The target, a UspA domain-containing protein: MSKNNKAPCVMVCVTPQQSCRRLIEAGARIAKEENLPLAVISVFKEKNGFNANEGGALENLFECAKKVDANMNIYFNDSPALVVAVSAKKNNASTLVTGFPAEGSSGFIARIHEILPELPITMVDNESSEYKIIPVDKQELDKAKNLNTSSVH

The starting minibinder, 65 residues long: RLEIDGDIERFLAAIDDPEKAEEVRRGAEELRRSGITVTIAFDPNSKYLKEILALILRIIRLARQ

Structure prediction before any mutation:
């Protein structure tokens, strides 16, 4: 079975433009409720270069993660949804916690859901209200694919 | 701990500042034995390797405080 998977975690995604404290606090609460460790992921895009704010954002993120004993996963990549999905799988995330994109328009969350339809996603707004993306039940998909085979259910 | 999930030897070889390259190597070793884990991953062919180096050094220095 999946003996090579890491232990499960709650993963919180924070962009450099977002306040890390609110999102990490929400992630930490969800991780405590699930009795799982917290991991933080942040993706820094390269295509526009790095400006003066990236270093400060990274240091602030480190300080916030340190306060809650969360592991940090920092990526420099121009494909943030793909990177987040790959990292969530690599770290065996049981759920992804994220904010809303800064521009308000984004295929970011939809793209992650397309890549990992079984991963629950919780979105947290600026008022700390939480909105859940309903995952697709992978076991139901697997059952449909196995209708012509005998197997234990 | 600091983990660099890329071609760290190519990254370090591309740095034209051997003192900074050695600081990253030592920092990664020291952070491997510490508390919080930081994983940093990047394209080893990135044209921004010097900027990425500067960010890595900031984290190493902050973590050693």
């Amino acid at each position: 079975m999946s003996k090579n998977n890491k232990a499960p975690c709650v993963m919180v995604c924070v962009t450099p433009q977002q306040s890390c404290r609110r999102l990490i606090e929400a992630g930490a609460r969800i991780a405590k409720e699930e009795n799982l460790p917290l991991a933080v992921i942040s993706v820094f895009k390269e295509k526009n270069g790095f400006n003066a704010n990236e270093g400060g954002a990274l240091e602030n993120l480190f300080e916030c993660a340190k306060k809650v004993d969360a592991n940090m996963n920092i990526y420099f990549n121009d494909s943030p949804a793909l990177v987040v999905a790959v990292s969530a799988k690599k770290n065996n995330a049981s759920t992804l916690v994220t904010g809303f994109p800064a521009e308000g328009s984004s295929g970011f969350i939809a793209r992650i859901h397309e890549i990992l339809p079984e991963l629950p996603i919780t979105m947290v707004d600026n008022e700390s209200s939480e909105y859940k993306i309903i995952p697709v039940d992978k076991q139901e998909l697997d059952k449909a694919k196995n209708l012509n085979t005998s197997s234990v259910h | 701990r600091l983990e660099i999930d890329g071609d760290i030897e190519r990254f370090l070889a591309a740095i034209d500042d051997p003192e900074k390259a050695e600081e990253v190597r030592r920092g990664a070793e020291e952070l491997r034995r510490s508390g919080i884990t930081v994983t940093i991953a990047f394209d080893p062919n990135s044209k921004y390797l010097k900027e990425i180096l500067a960010l890595i050094l900031r984290i190493i220095r902050l973590a050693r405080q």

The binder's second strand pairs with a target strand through backbone hydrogen bonds to M72, I74 and F76. Alongside, its third helix covers the target's hydrophobic F50, L58, F62 and F76, bordered by acidic E59 and E63. All structures and changes in binding here come from computation, not experiment. Each candidate mutates the parent sequence, the best binder so far, and is compared with it.

Problem: What do L55→I and L62→A do in the third helix?

Solution: Predicted binding is weaker. Binder residue 55 keeps target F76 but trades L58 for F50. Alanine at 62 reaches target E59 but no longer F62 or E63, and binder I59 also loses F62. Uncovering that ring may contribute.

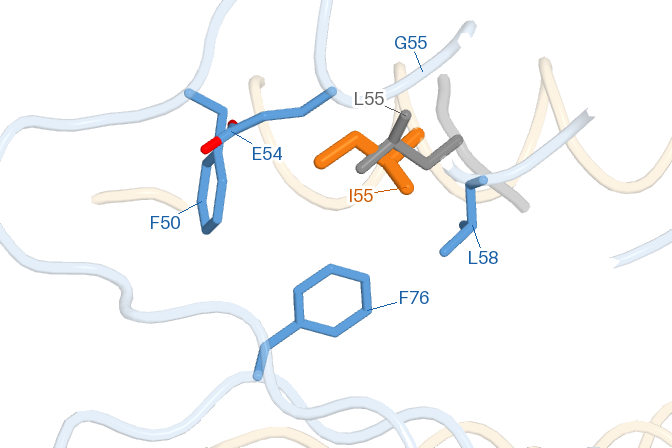
L55→I near target F50, L58 and F76, with the old side chain gray, the new one orange and target residues blue. Dashes in these pictures mark polar contacts in a single prediction; a bond that most other predictions lack is treated as absent in the text.

Problem: How does the second strand respond to V38→L and A41→E?

Solution: The candidate is predicted to bind more weakly. Leucine keeps valine's contact with target M72 but loses F62. Glutamate adds a salt bridge to target K90, apparently too little compensation.

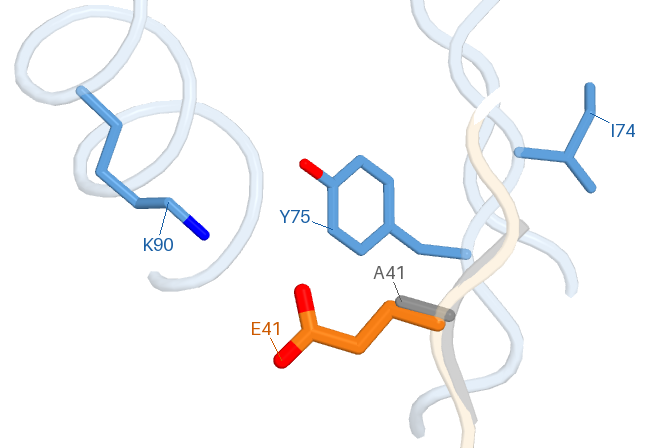
A41→E beside target I74, Y75 and K90.

Problem: What follows from Y48→R in a loop and R61→Q in the third helix?

Solution: Predicted binding is about the same. Arginine lies against target E46, G49 and F50 as tyrosine did, adding a hydrogen bond to E46's backbone. Position 61 has no lasting contact either way; elsewhere, packing against target K66 and E63 disappears.

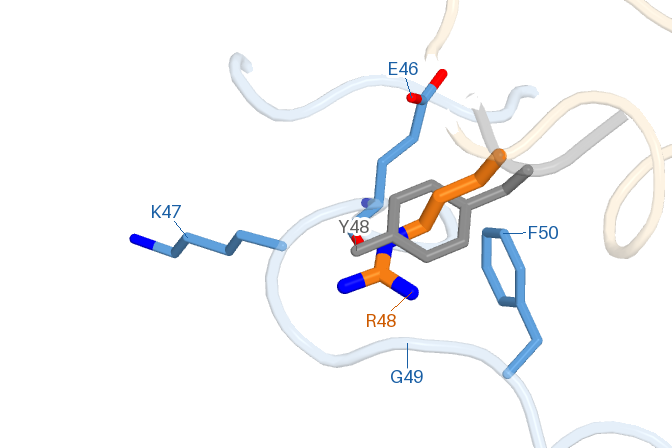
Y48→R beside target E46, G49 and F50.

Problem: What about I36→S and V38→H in the second strand?

Solution: Modelled binding weakens. The original hydrophobic pair covers target F62, K66 and M72, a surface that polar replacements probably suit less. The candidate cannot be placed reliably, so its contacts are unknown.

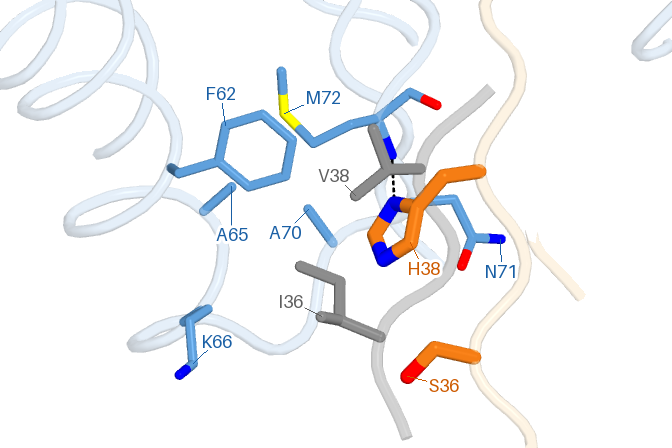
I36→S and V38→H near target F62, K66 and M72.

Problem: How does T39→L in the strand combine with I59→M in the helix?

Solution: Weaker binding is predicted. In the parent sequence, T39 joins the strand pairing and touches target N73, while I59 rests on target L58 and F62. Their branched shapes may matter, but the new arrangement is too uncertain to tell.

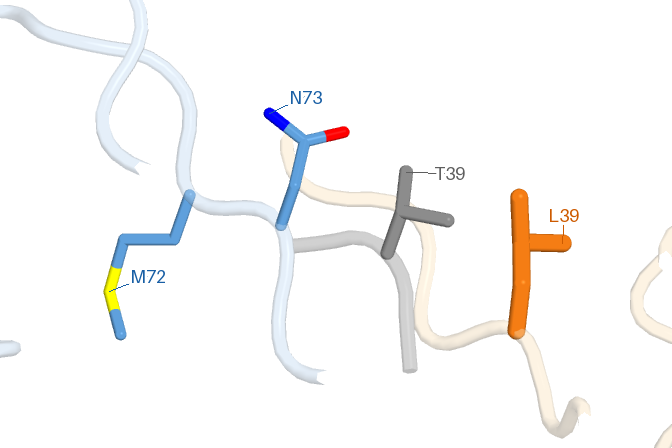
T39→L laid onto the parent's pose, near target M72 and N73.

Problem: What happens with T37→M in the strand and E51→S in the helix?

Solution: Computed binding is weaker. Methionine preserves the backbone bond to target M72 but gives up threonine's packing against N71, a possible cause. Serine still touches target F50, while binder Y48 loses target G49.

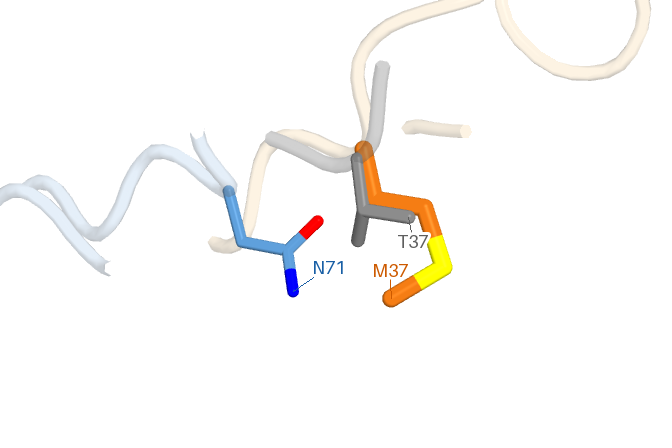
T37→M beside target N71.

Problem: What comes of D5→Y in a loop and I59→W in the helix?

Solution: Predicted binding is far weaker, with no dependable placement. Binder D5 has no regular target partner, whereas I59 sits against target L58 and F62, where tryptophan may be too bulky.

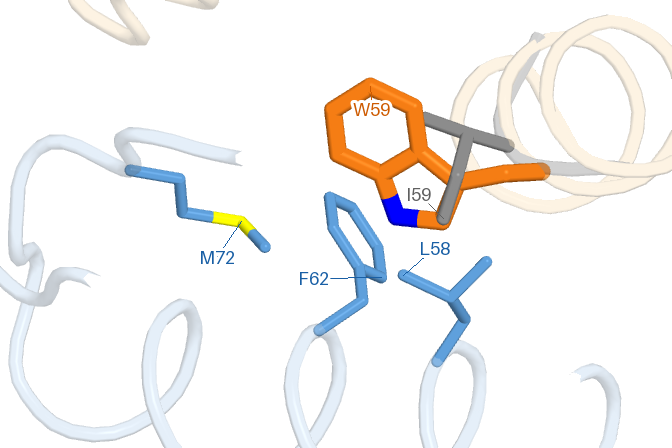
I59→W near target L58, F62 and M72.

Problem: How do the loop mutation Y48→F and the helix mutation L55→K fare?

Solution: Much weaker binding is expected, and the new contacts are unresolved. Phenylalanine removes only a hydroxyl from the ring that meets target E46, G49 and F50. Lysine seems the likelier cause, bringing charge to where leucine meets hydrophobic target L58 and F76.

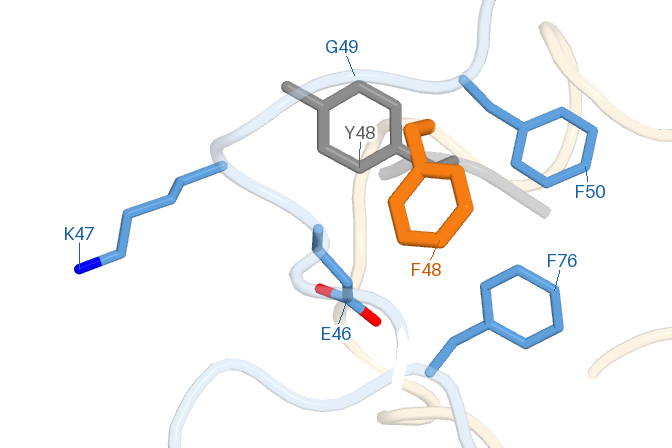
Y48→F near target E46, G49 and F50.

Problem: What if the strand takes I36→K and the helix R61→L?

Solution: The prediction is weaker binding. Lysine abandons isoleucine's contacts with target F62 and K66, and position 61 stays unengaged. New contacts elsewhere, with target E46, I74 and K66, apparently fail to compensate.

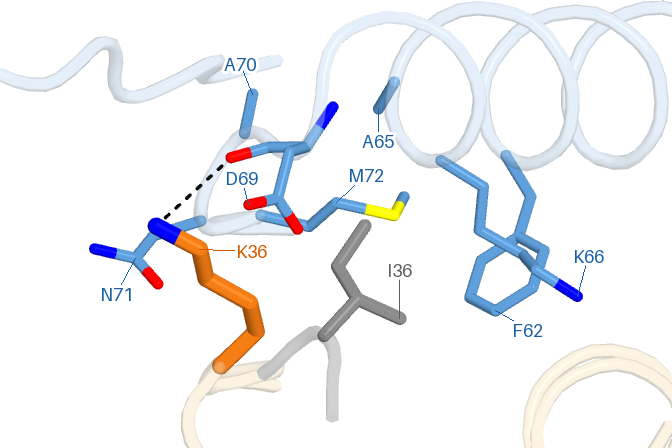
I36→K near target F62, A65 and K66.

Problem: Where do F42→L in a loop and R58→H in the helix lead?

Solution: Modelled binding becomes far weaker. Originally, F42 touches target F76 and R58 forms a salt bridge with target E59. A smaller leucine and a short, mostly neutral histidine could undermine both, though no trustworthy structure confirms this.

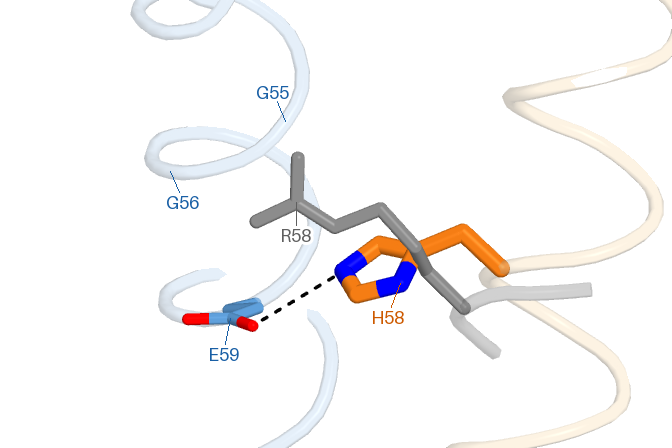
R58→H near target G55, G56 and E59.

Problem: What results from I40→F in the strand with R58→Y in the helix?

Solution: This pair weakens predicted binding. Residue 40 shifts from target F76 to I74, and tyrosine replaces the salt bridge to target E59 with a hydrogen bond. Packing against target N73 and E63 also goes, so the lost charge pairing is only one possible cause.

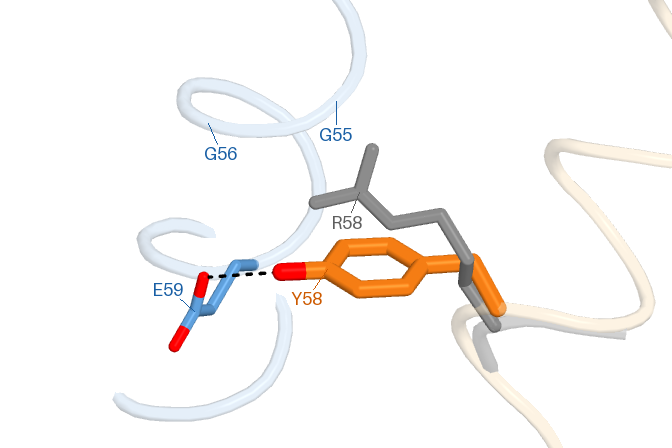
R58→Y beside target G55 and E59.

Problem: What do T37→N in the strand and I60→V in the helix bring?

Solution: Predicted binding is far stronger, and this candidate becomes the parent sequence. Asparagine retains threonine's contacts and adds a hydrogen bond to target N71, plausibly because amides pair well. Position 60 has no lasting target contact, but the helix gains packing on target E54 and E59 while losing some on F62 and E63. Either mutation could contribute.

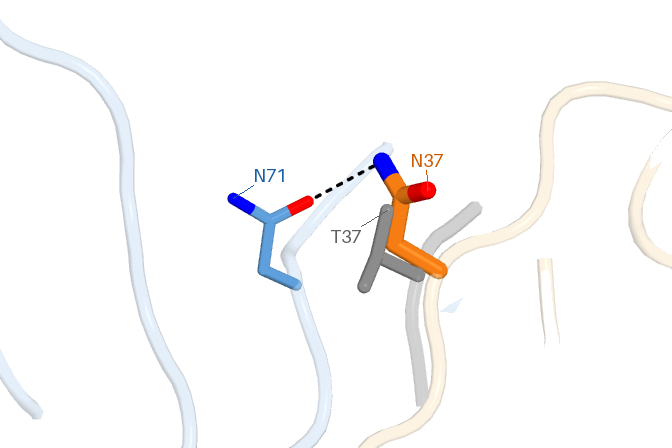
T37→N beside target N71.

Problem: How do D5→S in a loop and I36→F in the strand compare?

Solution: Stronger binding is predicted, and both mutations join the parent sequence. Phenylalanine keeps target F62 and K66 and also reaches A65 and M72. Since position 5 remains unengaged, the ring's broader hydrophobic coverage is the likelier explanation.

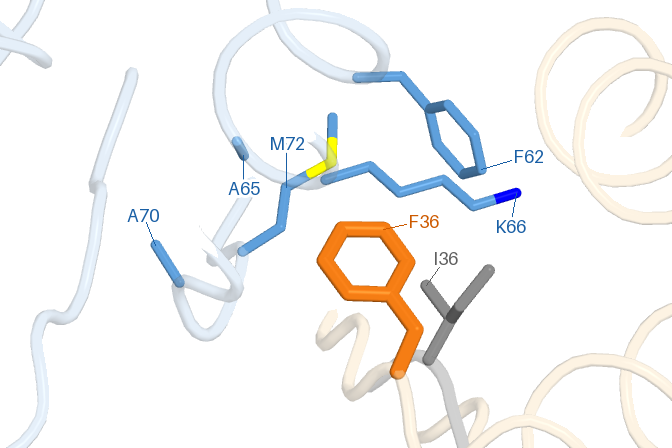
I36→F among target F62, A65, K66 and M72.

Problem: What happens when neighbouring strand positions take N37→D and V38→N?

Solution: Computed binding is much weaker, and the binder's placement is uncertain. Aspartate cannot donate a side-chain hydrogen bond to target N71, and asparagine puts polarity where valine meets target M72. Either might disturb the pairing.

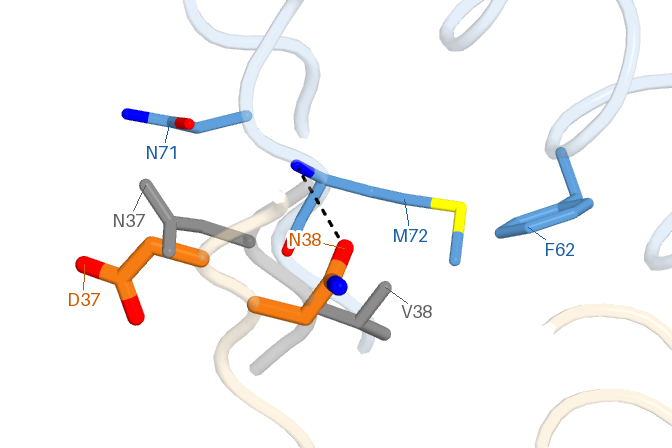
N37→D and V38→N near target F62, N71 and M72.

Problem: How about N37→F in the strand and R58→W in the helix?

Solution: The candidate is expected to bind far more weakly. Both rings still touch the target, and tryptophan adds F50, but the hydrogen bond to N71 and salt bridge to E59 vanish. Binder L31 and Y48 also lose target F62 and F50, respectively. Bulk seems a poor substitute for polar partners.

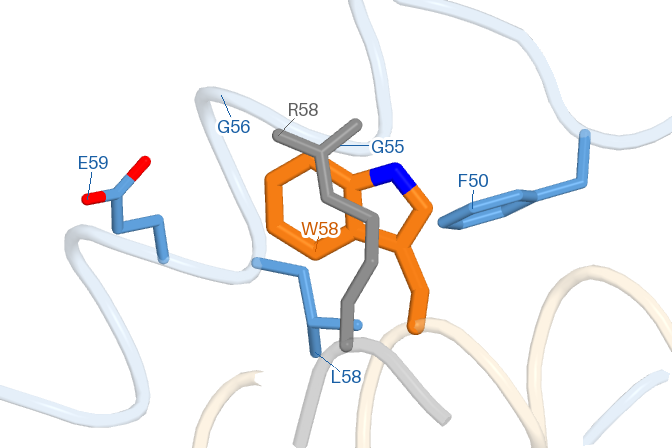
R58→W near target F50, G55 and E59.

Problem: What does A41→E in the strand do alongside L62→A in the helix?

Solution: Predicted binding is essentially unchanged. Glutamate keeps alanine's backbone bonds and packing against target Y75, without a K90 salt bridge. Residue 62 loses target E59 but this time retains F62, which may explain the tolerance.

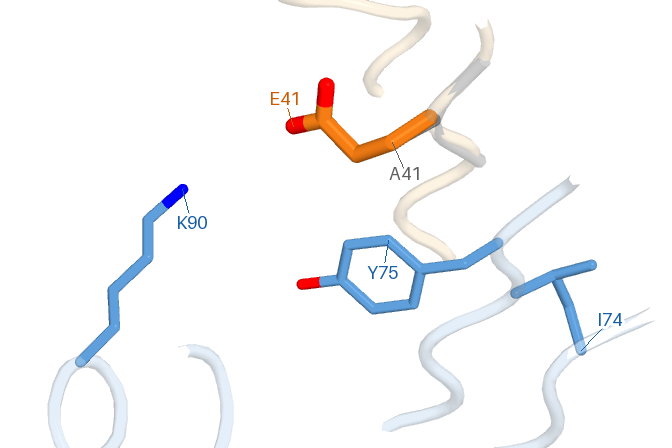
A41→E near target I74, Y75 and K90.

Problem: How do V38→L and A41→E behave in the current parent sequence?

Solution: Modelled binding holds about level. Both strand positions keep their contacts, while the helix gains packing on target E59 and E63 and loses some on L58. Here valine touches only target M72, so leucine has no F62 contact to forfeit, perhaps explaining the difference from before.

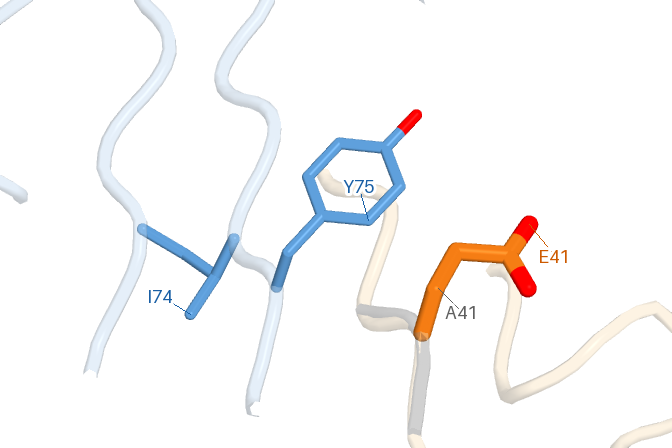
A41→E beside target I74 and Y75.

The best design carries D5→S, I36→F, T37→N and I60→V, and is predicted to bind far more strongly than the start: RLEISGDIERFLAAIDDPEKAEEVRRGAEELRRSGFNVTIAFDPNSKYLKEILALILRIVRLARQ

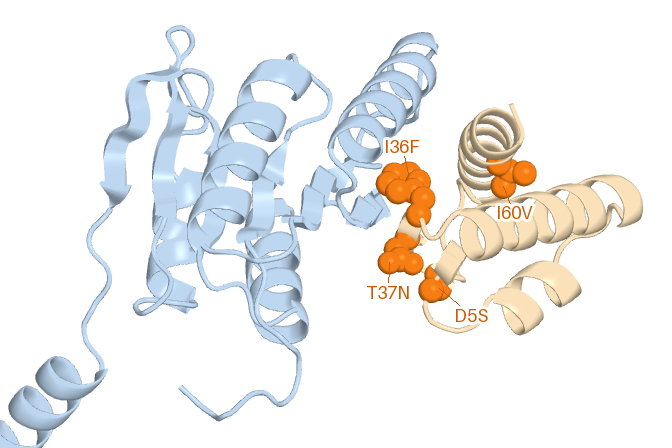
The final complex, with the target pale blue, the binder pale orange and side chains that differ from the start as orange spheres.

The predictions favor a binder whose residues 37, 39 and 41 pair through their backbones with target M72, I74 and F76. Along that strand, they favor an aromatic ring at 36, asparagine at 37 facing target N71, and a hydrophobic side chain at 38. Binder I40, F42, I52, L55 and I59 supply hydrophobic cover for target F50, L58, F62 and F76, while arginine at 58 complements target E59. Binder positions 41, 48 and 61 appear more permissive, as does 62 when target F62 stays covered.

Because mutations come in pairs, these individual preferences remain inferences. The predictions argue against polar residues at binder positions 36 and 38, charge at 55, great bulk at 59, and replacements that sacrifice the hydrogen bond at 37 or the salt bridge at 58.